The target was a bacterial dehydrogenase.

Target sequence: MTEAARALWITGPRVAEIRPTDVTPGPEDYVVHTLFSGISRGTERLVFEGRVPESEYQTMRAPMQGGEFPFPVKYGYSAVGQIQDGPDAGRIVFALHPHQTRFACPQAMAVPVPSAVPAARAVLAANMETALNILWDAQVQPGDRVAVVGAGTVGALAGYLAARIPGTETCLIDVDPTRAALARALGCAFAAPDAGHGEADVVIHASATEAGLATALTLAGLEATVIEASWFGTRPTTISLGAAFHQRRLRLVASQVGRIPAHRAARWTHRRRLEAALRLLDDPALDTLISGESAFDMTAQDYAHILDAPETLCHRLRYEG

Starting minibinder: MLEYLLRQRSNEPPEFREYLRRRYAKWIEARGTDEEPERSEGNRFASMELYVWLLEGGSADLD

The predicted pose of the binder on its target:
């Protein structure tokens, strides 16, 4: 019934520690033995630094979070593991669970990983789910010219999806020229922020910078939609609305993964969307988004470096058991 | 505790908030103690119930 586990806790500003915990499953829980978990760099950095705004405590709460913001908190939402017991034992599942060696998971929250998708890649499922929702908000159509500003994990995944819609011309835009190799691996063109103007039918902004949003507005064509997929925190954002935005009658629309767009909601549930996101990971090209891997047991020491490194996309934690 | 949890989720659909009220009563009963839950326990409970409700298409029910 009760089983021992170890979990990553954030116990003070930039202080992480691994703590023992007991796992006591309820009647409708699986016990999941974690194989991998993914670090969501941007979000987990805010948590690690104690910078989650109090107004956002509920919005940013992970579904299976332990503790409360700012500290102590057990945070994270990208765990992949193996069901330990019962008729489904051995099945690989994804769950929105923090970094923990073993956990109780309501059966409804455990989503099977397709056999064709390696468990190690399935840590991208939450990021792919976000990218899928962005595509739905953006309503990319066959033939569209799509620009994605910001080639981080979510931006790259959005570009990956857009590029596979028949007839699209999809370009990742980033200030870092080393992202050109990532773009090519994912089937996207690549360009610097100053390489174009006014030609995109849809622009997805995922850089979380004022400069990136300004670039997105510049690239958008007449009547185009600009999807703001990134989060600026609580800081105000300044942009010029008197040029491209006004002159081309642009639309600036937020995309937020917690809400399935209304035009999809009649047939799509959050579970169906996450199942689709997992199926979309059946492509080894997506391994390019795994920027590093380290042992879970070293994470209290490694966490600050992982979160600080500018090259981090999705960092994967490996579990021994 | 229930009023705190409902207040924190005032932006969620009324159907979820009614669902949470019913689930909360069962959760308190199942705890087997008169002690009020810690806020962290309550927030975990409510977050898990919201996610189950969302995964089931907003139709998860107590029956």
């Amino acid at each position: 019934m009760t089983e021992a586990a170890r979990a990553l806790w954030i116990t003070g500003p930039r202080v992480a520690e691994i703590r023992p915990t007991d796992v006591t499953p309820g009647p409708e829980d699986y016990v999941v033995h974690t194989l991998f978990s993914g670090i969501s760099r941007g979000t987990e950095r805010l948590v690690f630094e104690g910078r989650v705004p109090e107004s956002e405590y509920q919005t940013m709460r992970a579904p299976m979070q332990g503790g409360e913001f700012p500290f102590p908190v057990k945070y994270g939402y990208s765990a992949v593991g193996q069901i330990q017991d019962g008729p489904d034992a051995g099945r690989i599942v994804f769950a929105l669970h923090p970094h923990q060696t073993r956990f109780a998971c309501p059966q409804a929250m455990a989503v099977p990983v397709p056999s064709a998708v390696p468990a190690a890649r399935a840590v991208l499922a939450a990021n792919m789910e976000t990218a899928l929702n962005i595509l739905w908000d953006a309503q990319v159509q066959p033939g569209d010219r799509v620009a994605v500003v910001g080639a981080g994990t979510v931006g790259a995944l959005a570009g990956y999806l857009a590029a596979r819609i028949p007839g699209t011309e999809t370009c990742l835009i980033d200030v870092d020229p080393t992202r050109a190799a990532l773009a090519r691996a994912l089937g996207c063109a690549f360009a610097a922020p100053d390489a174009g103007h006014g030609e995109a039918d849809v622009v997805i902004h995922a850089s979380a910078t004022e400069a990136g949003l300004a670039t997105a507005l510049t690239l958008a064509g007449l009547e185009a939609t600009v999807i703001e997929a990134s989060w600026f925190g609580t800081r105000p954002t300044t942009i010029s609305l008197g040029a491209a935005f006004h002159q081309r009658r642009l639309r600036l629309v937020a995309s937020q993964v917690g809400r399935i767009p209304a035009h999809r909601a009649a047939r799509w549930t959050h579970r169906r969307r996450l199942e689709a996101a997992l199926r979309l990971l059946d492509d080894p090209a997506l391994d390019t988004l795994i920027s590093g891997e380290s042992a879970f047991d070293m994470t209290a020491q490694d966490y600050a470096h992982i979160l600080d490194a500018p090259e981090t996309l999705c960092h994967r934690l490996r579990y021994e058991g | 505790m229930l009023e705190y949890l409902l207040r924190q989720r005032s932006n969620e659909p009324p159907e979820f908030r009614e669902y949470l009220r019913r689930r909360y009563a069962k959760w308190i009963e199942a705890r087997g103690t008169d002690e009020e839950p810690e806020r962290s326990e309550g927030n975990r409970f409510a977050s898990m119930e919201l996610y189950v409700w969302l995964l089931e298409g907003g139709s998860a029910d107590l029956d």

All structures and outcomes here were predicted from a modeled interface, and none was measured.

The first mutant changed the binder's Y to H at position 51 and G to F at position 57. Y51, on helix 3, had rested against target P63, L96 and M109, while loop residue G57 grazed target T269. It ranked lower than the start, and the model could not place it reliably. Histidine may have covered the nonpolar patch less well, or phenylalanine may have strained the loop.

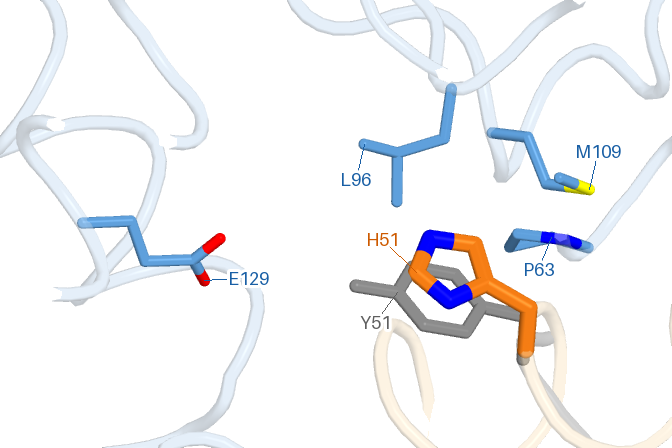
Y to H at position 51 near target P63, L96 and M109, with the old side chain gray, the new one orange and target residues blue. Throughout, dashed lines are the polar contacts of just the one model drawn; the description keeps to bonds found in a majority of the models.

Next came Q to R at position 8 and R to F at position 44. Q8, on helix 1, had touched target Q58, and R44, on helix 3, had hydrogen-bonded to the backbone of target M64. By the model, this mutant was far less likely to bind than the start. Its position was uncertain, leaving both the new charge and the loss of a hydrogen-bond donor as possible causes.

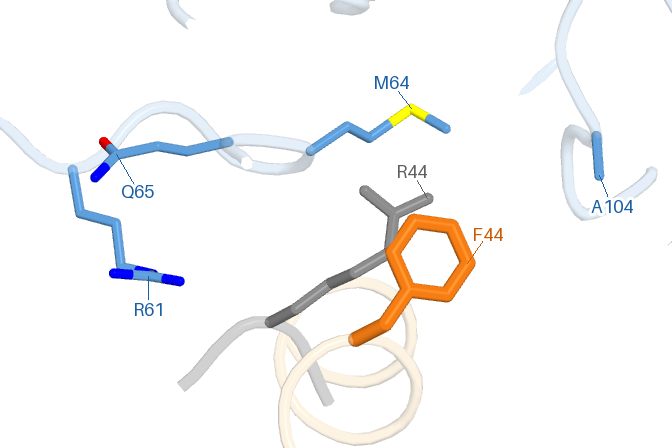
R to F at position 44, with target R61, M64 and Q65.

R to S at position 9 was paired with V to L at position 52. R9, on helix 1, had sat near the similarly charged target R61, and V52, on helix 3, against target A108 and M109. The pair ranked far below the start and gave no dependable structure. Any relief of repulsion was apparently outweighed, perhaps because leucine crowded the site or serine offered too little surface.

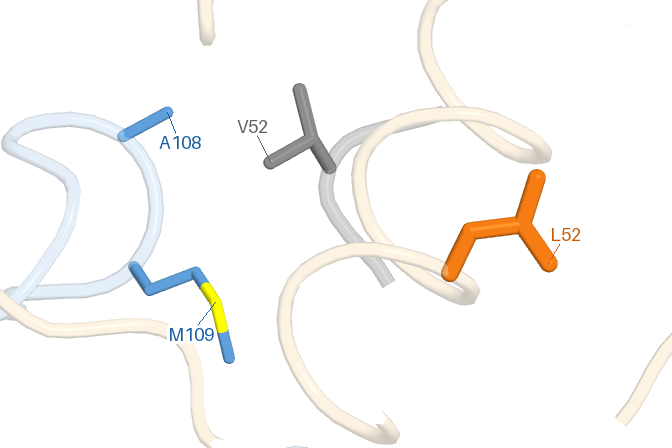
V to L at position 52, overlaid on the earlier pose beside target A108 and M109.

N to D at position 43 altered a helix 3 residue that had touched and hydrogen-bonded to target R61 and E68. Predicted binding became far less likely than for the start. No trustworthy contacts emerged, but aspartate probably put a negative charge beside E68 while removing the amide that could donate a hydrogen bond to it.

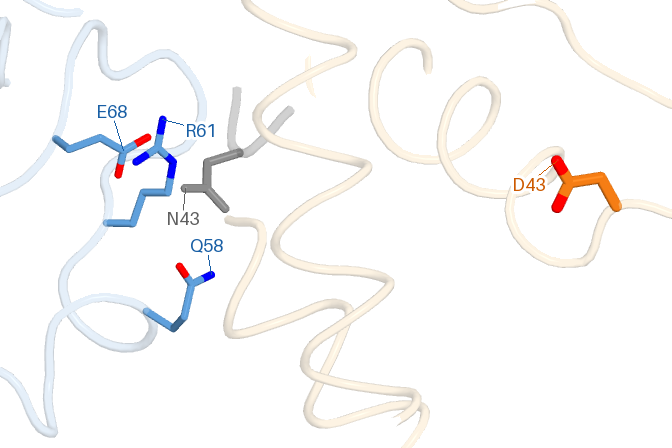
N to D at position 43, overlaid on the earlier pose beside target Q58, R61 and E68.

L to M at position 55 replaced a helix 3 leucine nestled against target M109, H270 and R271. This mutant ranked higher and became the current lead. Methionine kept the same partners, while binder V52 gained contact with target P106 and binder E56 with target A108. Binder R9 and N43 eased away from target R61, and binder S40 from target G67. The flexible, unbranched side chain may have let the helix settle more comfortably.

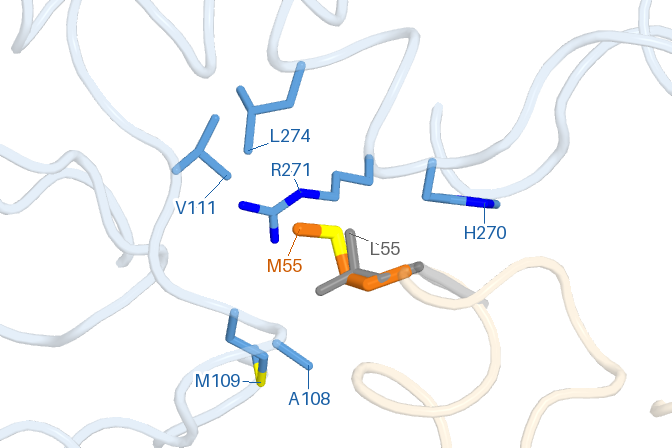
L to M at position 55, with target A108, M109, H270 and R271.

E to Q at position 12 neutralized a loop residue that had formed a salt bridge with target R259. The ranking was essentially unchanged, and the current lead stayed. Q12 made no lasting contact, but binder D61 paired with R259, which may have compensated.

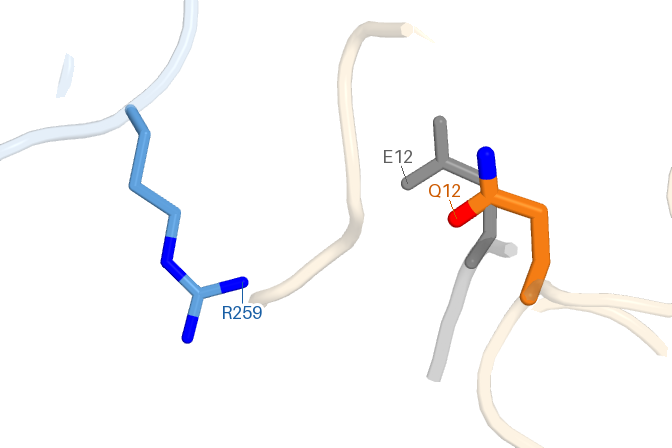
E to Q at position 12, with target R259.

Another mutant combined N to I at position 43 with G to K at position 57. N43 had hydrogen-bonded to target E68, and G57 had brushed target T269. It ranked lower than the current lead. K57 leaned on T269, but I43 only skimmed target R61. Binder Q8 replaced R9 in hydrogen bonding to target Q58, binder R44 approached the positive R61, and binder S47 and V52 lost their respective contacts with the P63 backbone and P106 of the target. Losing the E68 bond plausibly contributed, though neither mutation was isolated.

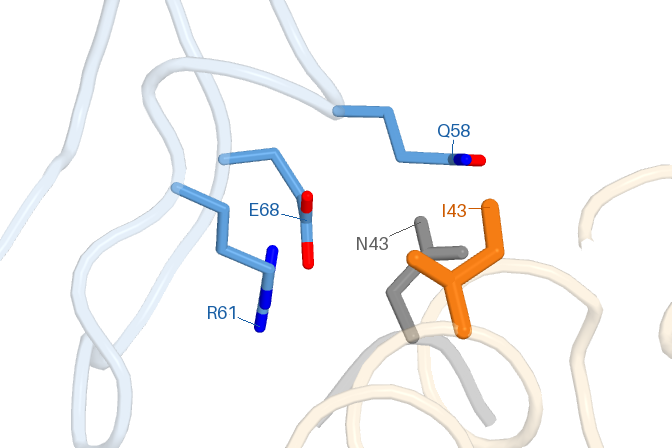
N to I at position 43, with target Q58, R61 and E68.

R to Q at position 44 came with M to I at position 48, a helical turn away. In the current lead, R44 had only glanced off target R61, M64 and Q65, and M48 had lain against target P106. The model judged this mutant more likely to bind, and both mutations were carried forward. Q44 hydrogen-bonded to the backbone of target Q65, while I48 met target M64. A neutral donor near R61, a better nonpolar fit, or both could explain the gain.

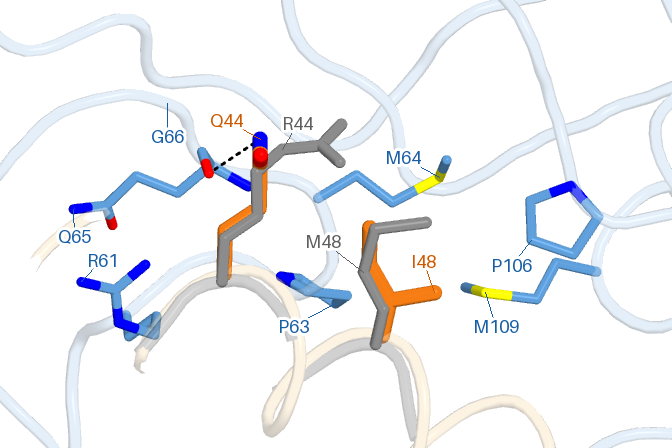
M to I at position 48 and R to Q at position 44, with target R61, M64, Q65 and P106.

I to V at position 48 and E to R at position 56 followed. These helix 3 residues had contacted target M64 and A108, respectively. The mutant fell far below the current lead in rank and had no reliable placement. Valine may have been too short to fill the space by M64; the contacts did not explain what the charge reversal contributed.

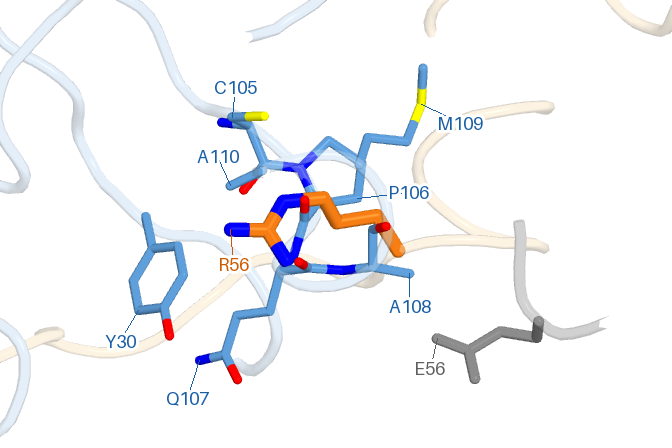
E to R at position 56, overlaid on the earlier pose beside target P106, Q107, A108 and M109.

R to S at position 9 was then combined with Y to L at position 51. R9 had lightly touched target Q58, and Y51 had covered target P63 and M109. Binding was far less likely than for the current lead, by the model, and the new contacts could not be trusted. Leucine may have lacked the broad face this patch favored, although the serine, shared with an earlier low-ranking mutant, was also suspect.

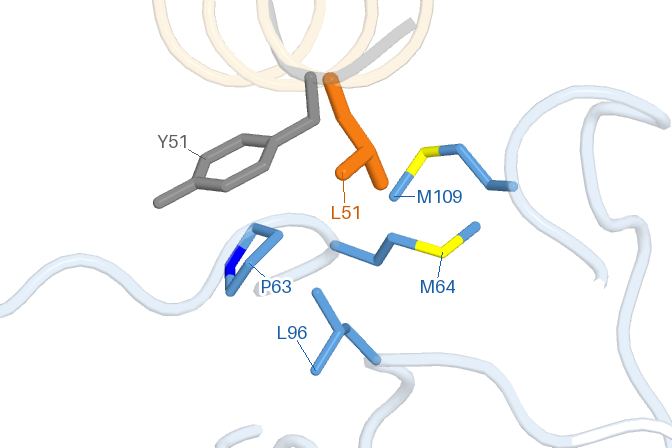
Y to L at position 51, overlaid on the earlier pose beside target P63, L96 and M109.

The next mutant carried R to Y at position 9, E to K at position 12 and Y to W at position 51. The old residues had, in order, grazed target Q58, formed a salt bridge with target R259, and rested on target P63 and M109. It ranked higher and took over as the current lead. Y9 hydrogen-bonded to Q58, K12 found no stable partner, and W51 extended its reach to target L96 and H270. Binder I48 also picked up target P106. The larger ring plausibly filled the patch better, but the credit could not be divided among the mutations.

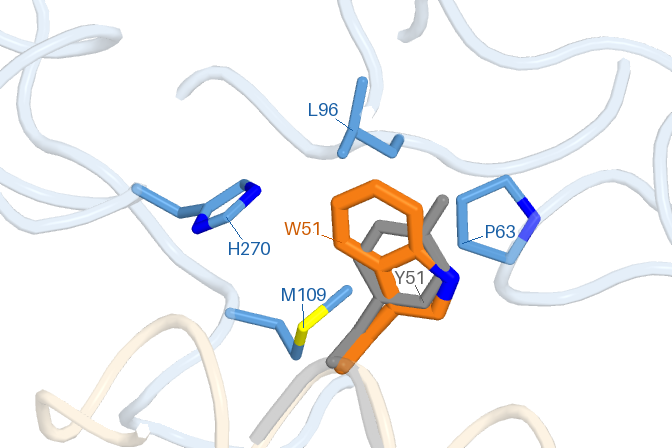
Y to W at position 51, with target P63, L96, M109 and H270.

M to D at position 55 changed a residue that had sat among target A108, M109, H270 and R271. The model rated it far less likely to bind than the current lead and found no convincing arrangement. Despite the nearby arginine, the site seemed to need nonpolar bulk, and stripping water from a short carboxylate would be costly.

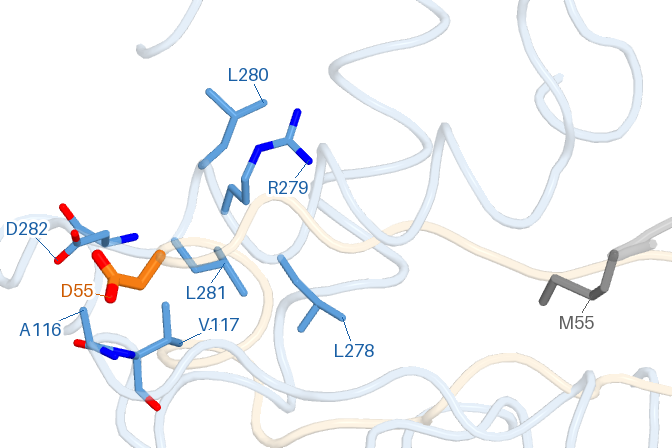
M to D at position 55, overlaid on the earlier pose, with target A116, V117, L278 and R279.

Q to K at position 8 was tested with D to A at position 63. Q8 had made only faint contact with target Q58, and the binder's terminal D63 had no consistent partner. This mutant ranked far lower than the current lead. It could not be positioned with confidence, and those sparse contacts did not explain so large a drop.

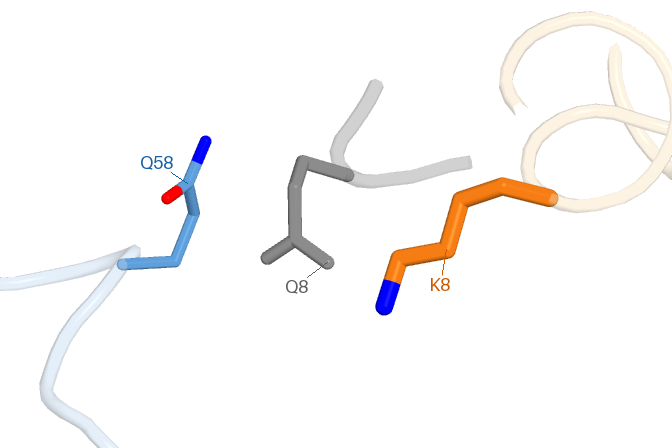
Q to K at position 8, overlaid on the earlier pose beside target Q58.

W to D at position 51 exchanged the ring that had spanned target P63, L96, M109 and H270. The result ranked far beneath the current lead. D51 still touched P63 and M109 but no longer reached L96 or H270. Reduced coverage and a charge against nonpolar side chains were the likely costs.

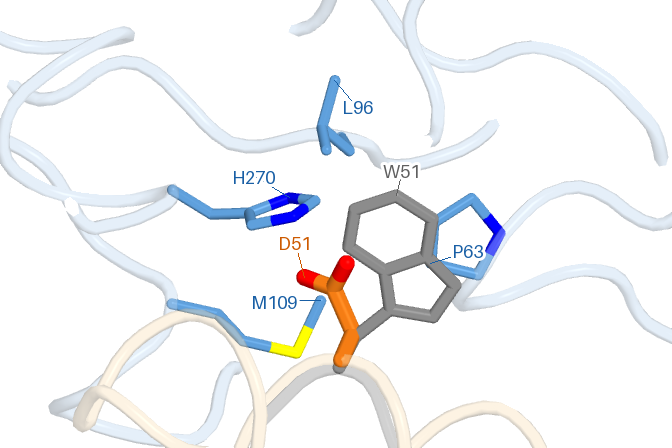
W to D at position 51, with target P63, L96, M109 and H270.

W to Q at position 51 was joined by M to L at position 55. W51 had lain across target P63, L96, M109 and H270, and M55 against target A108, M109, H270 and R271. By the model, the mutant was less likely to bind than the current lead. Q51 lost H270, L55 lost A108 but gained a backbone hydrogen bond with R271, and binder I48 lost target P106. Glutamine probably replaced only part of the ring's packing, and leucine had already ranked below methionine, so both may have contributed.

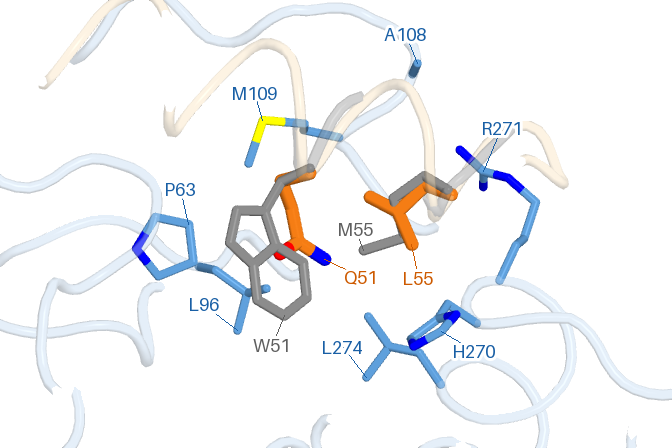
M to L at position 55 and W to Q at position 51, with target P63, L96, A108, M109, H270 and R271.

The best design was the mutant that introduced Y9, K12 and W51 while retaining Q44, I48 and M55. It ranked far higher than the start, and its interface was predicted with confidence.

Final sequence: MLEYLLRQYSNKPPEFREYLRRRYAKWIEARGTDEEPERSEGNQFASIELWVWLMEGGSADLD

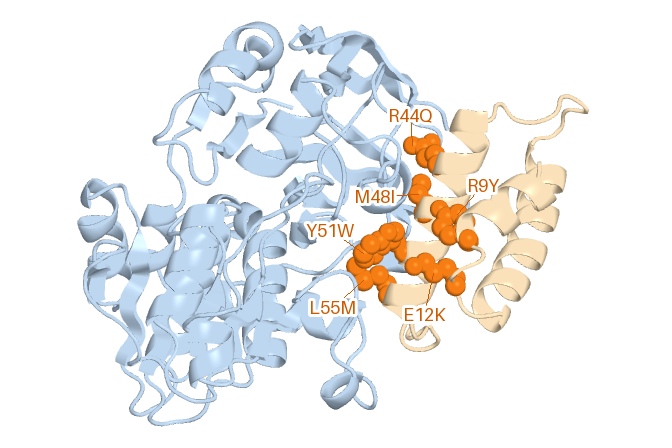
The final complex, with the target pale blue, the binder pale orange and side chains that differed from the start as orange spheres.

The predictions favored a binder whose helix 3 presented a nonpolar face to the target. At its center were a broad aromatic ring at position 51, over target P63, L96, M109 and H270, and a flexible methionine at 55, against target A108, M109, H270 and R271. Around them, binder I48 met target M64 and P106, V52 met target P106 and M109, L54 met target H270, and E56 met target A108.

Neutral polar side chains suited the earlier turns of that helix: S40 and N43 at target E68, with Q44 and S47 bonding to the backbones of target Q65 and P63. Elsewhere, binder Y9 bonded to target Q58 and binder D61 paired with target R259, while the acid at position 12 appeared dispensable.

The model argued most clearly against aspartate at binder positions 43, 51 and 55, each tested alone. A positive charge at 8, serine at 9, other small replacements for the ring at 51, and large residues in place of G57 all recurred in lower-ranking mutants, but always alongside another mutation, so the case for avoiding them was less certain.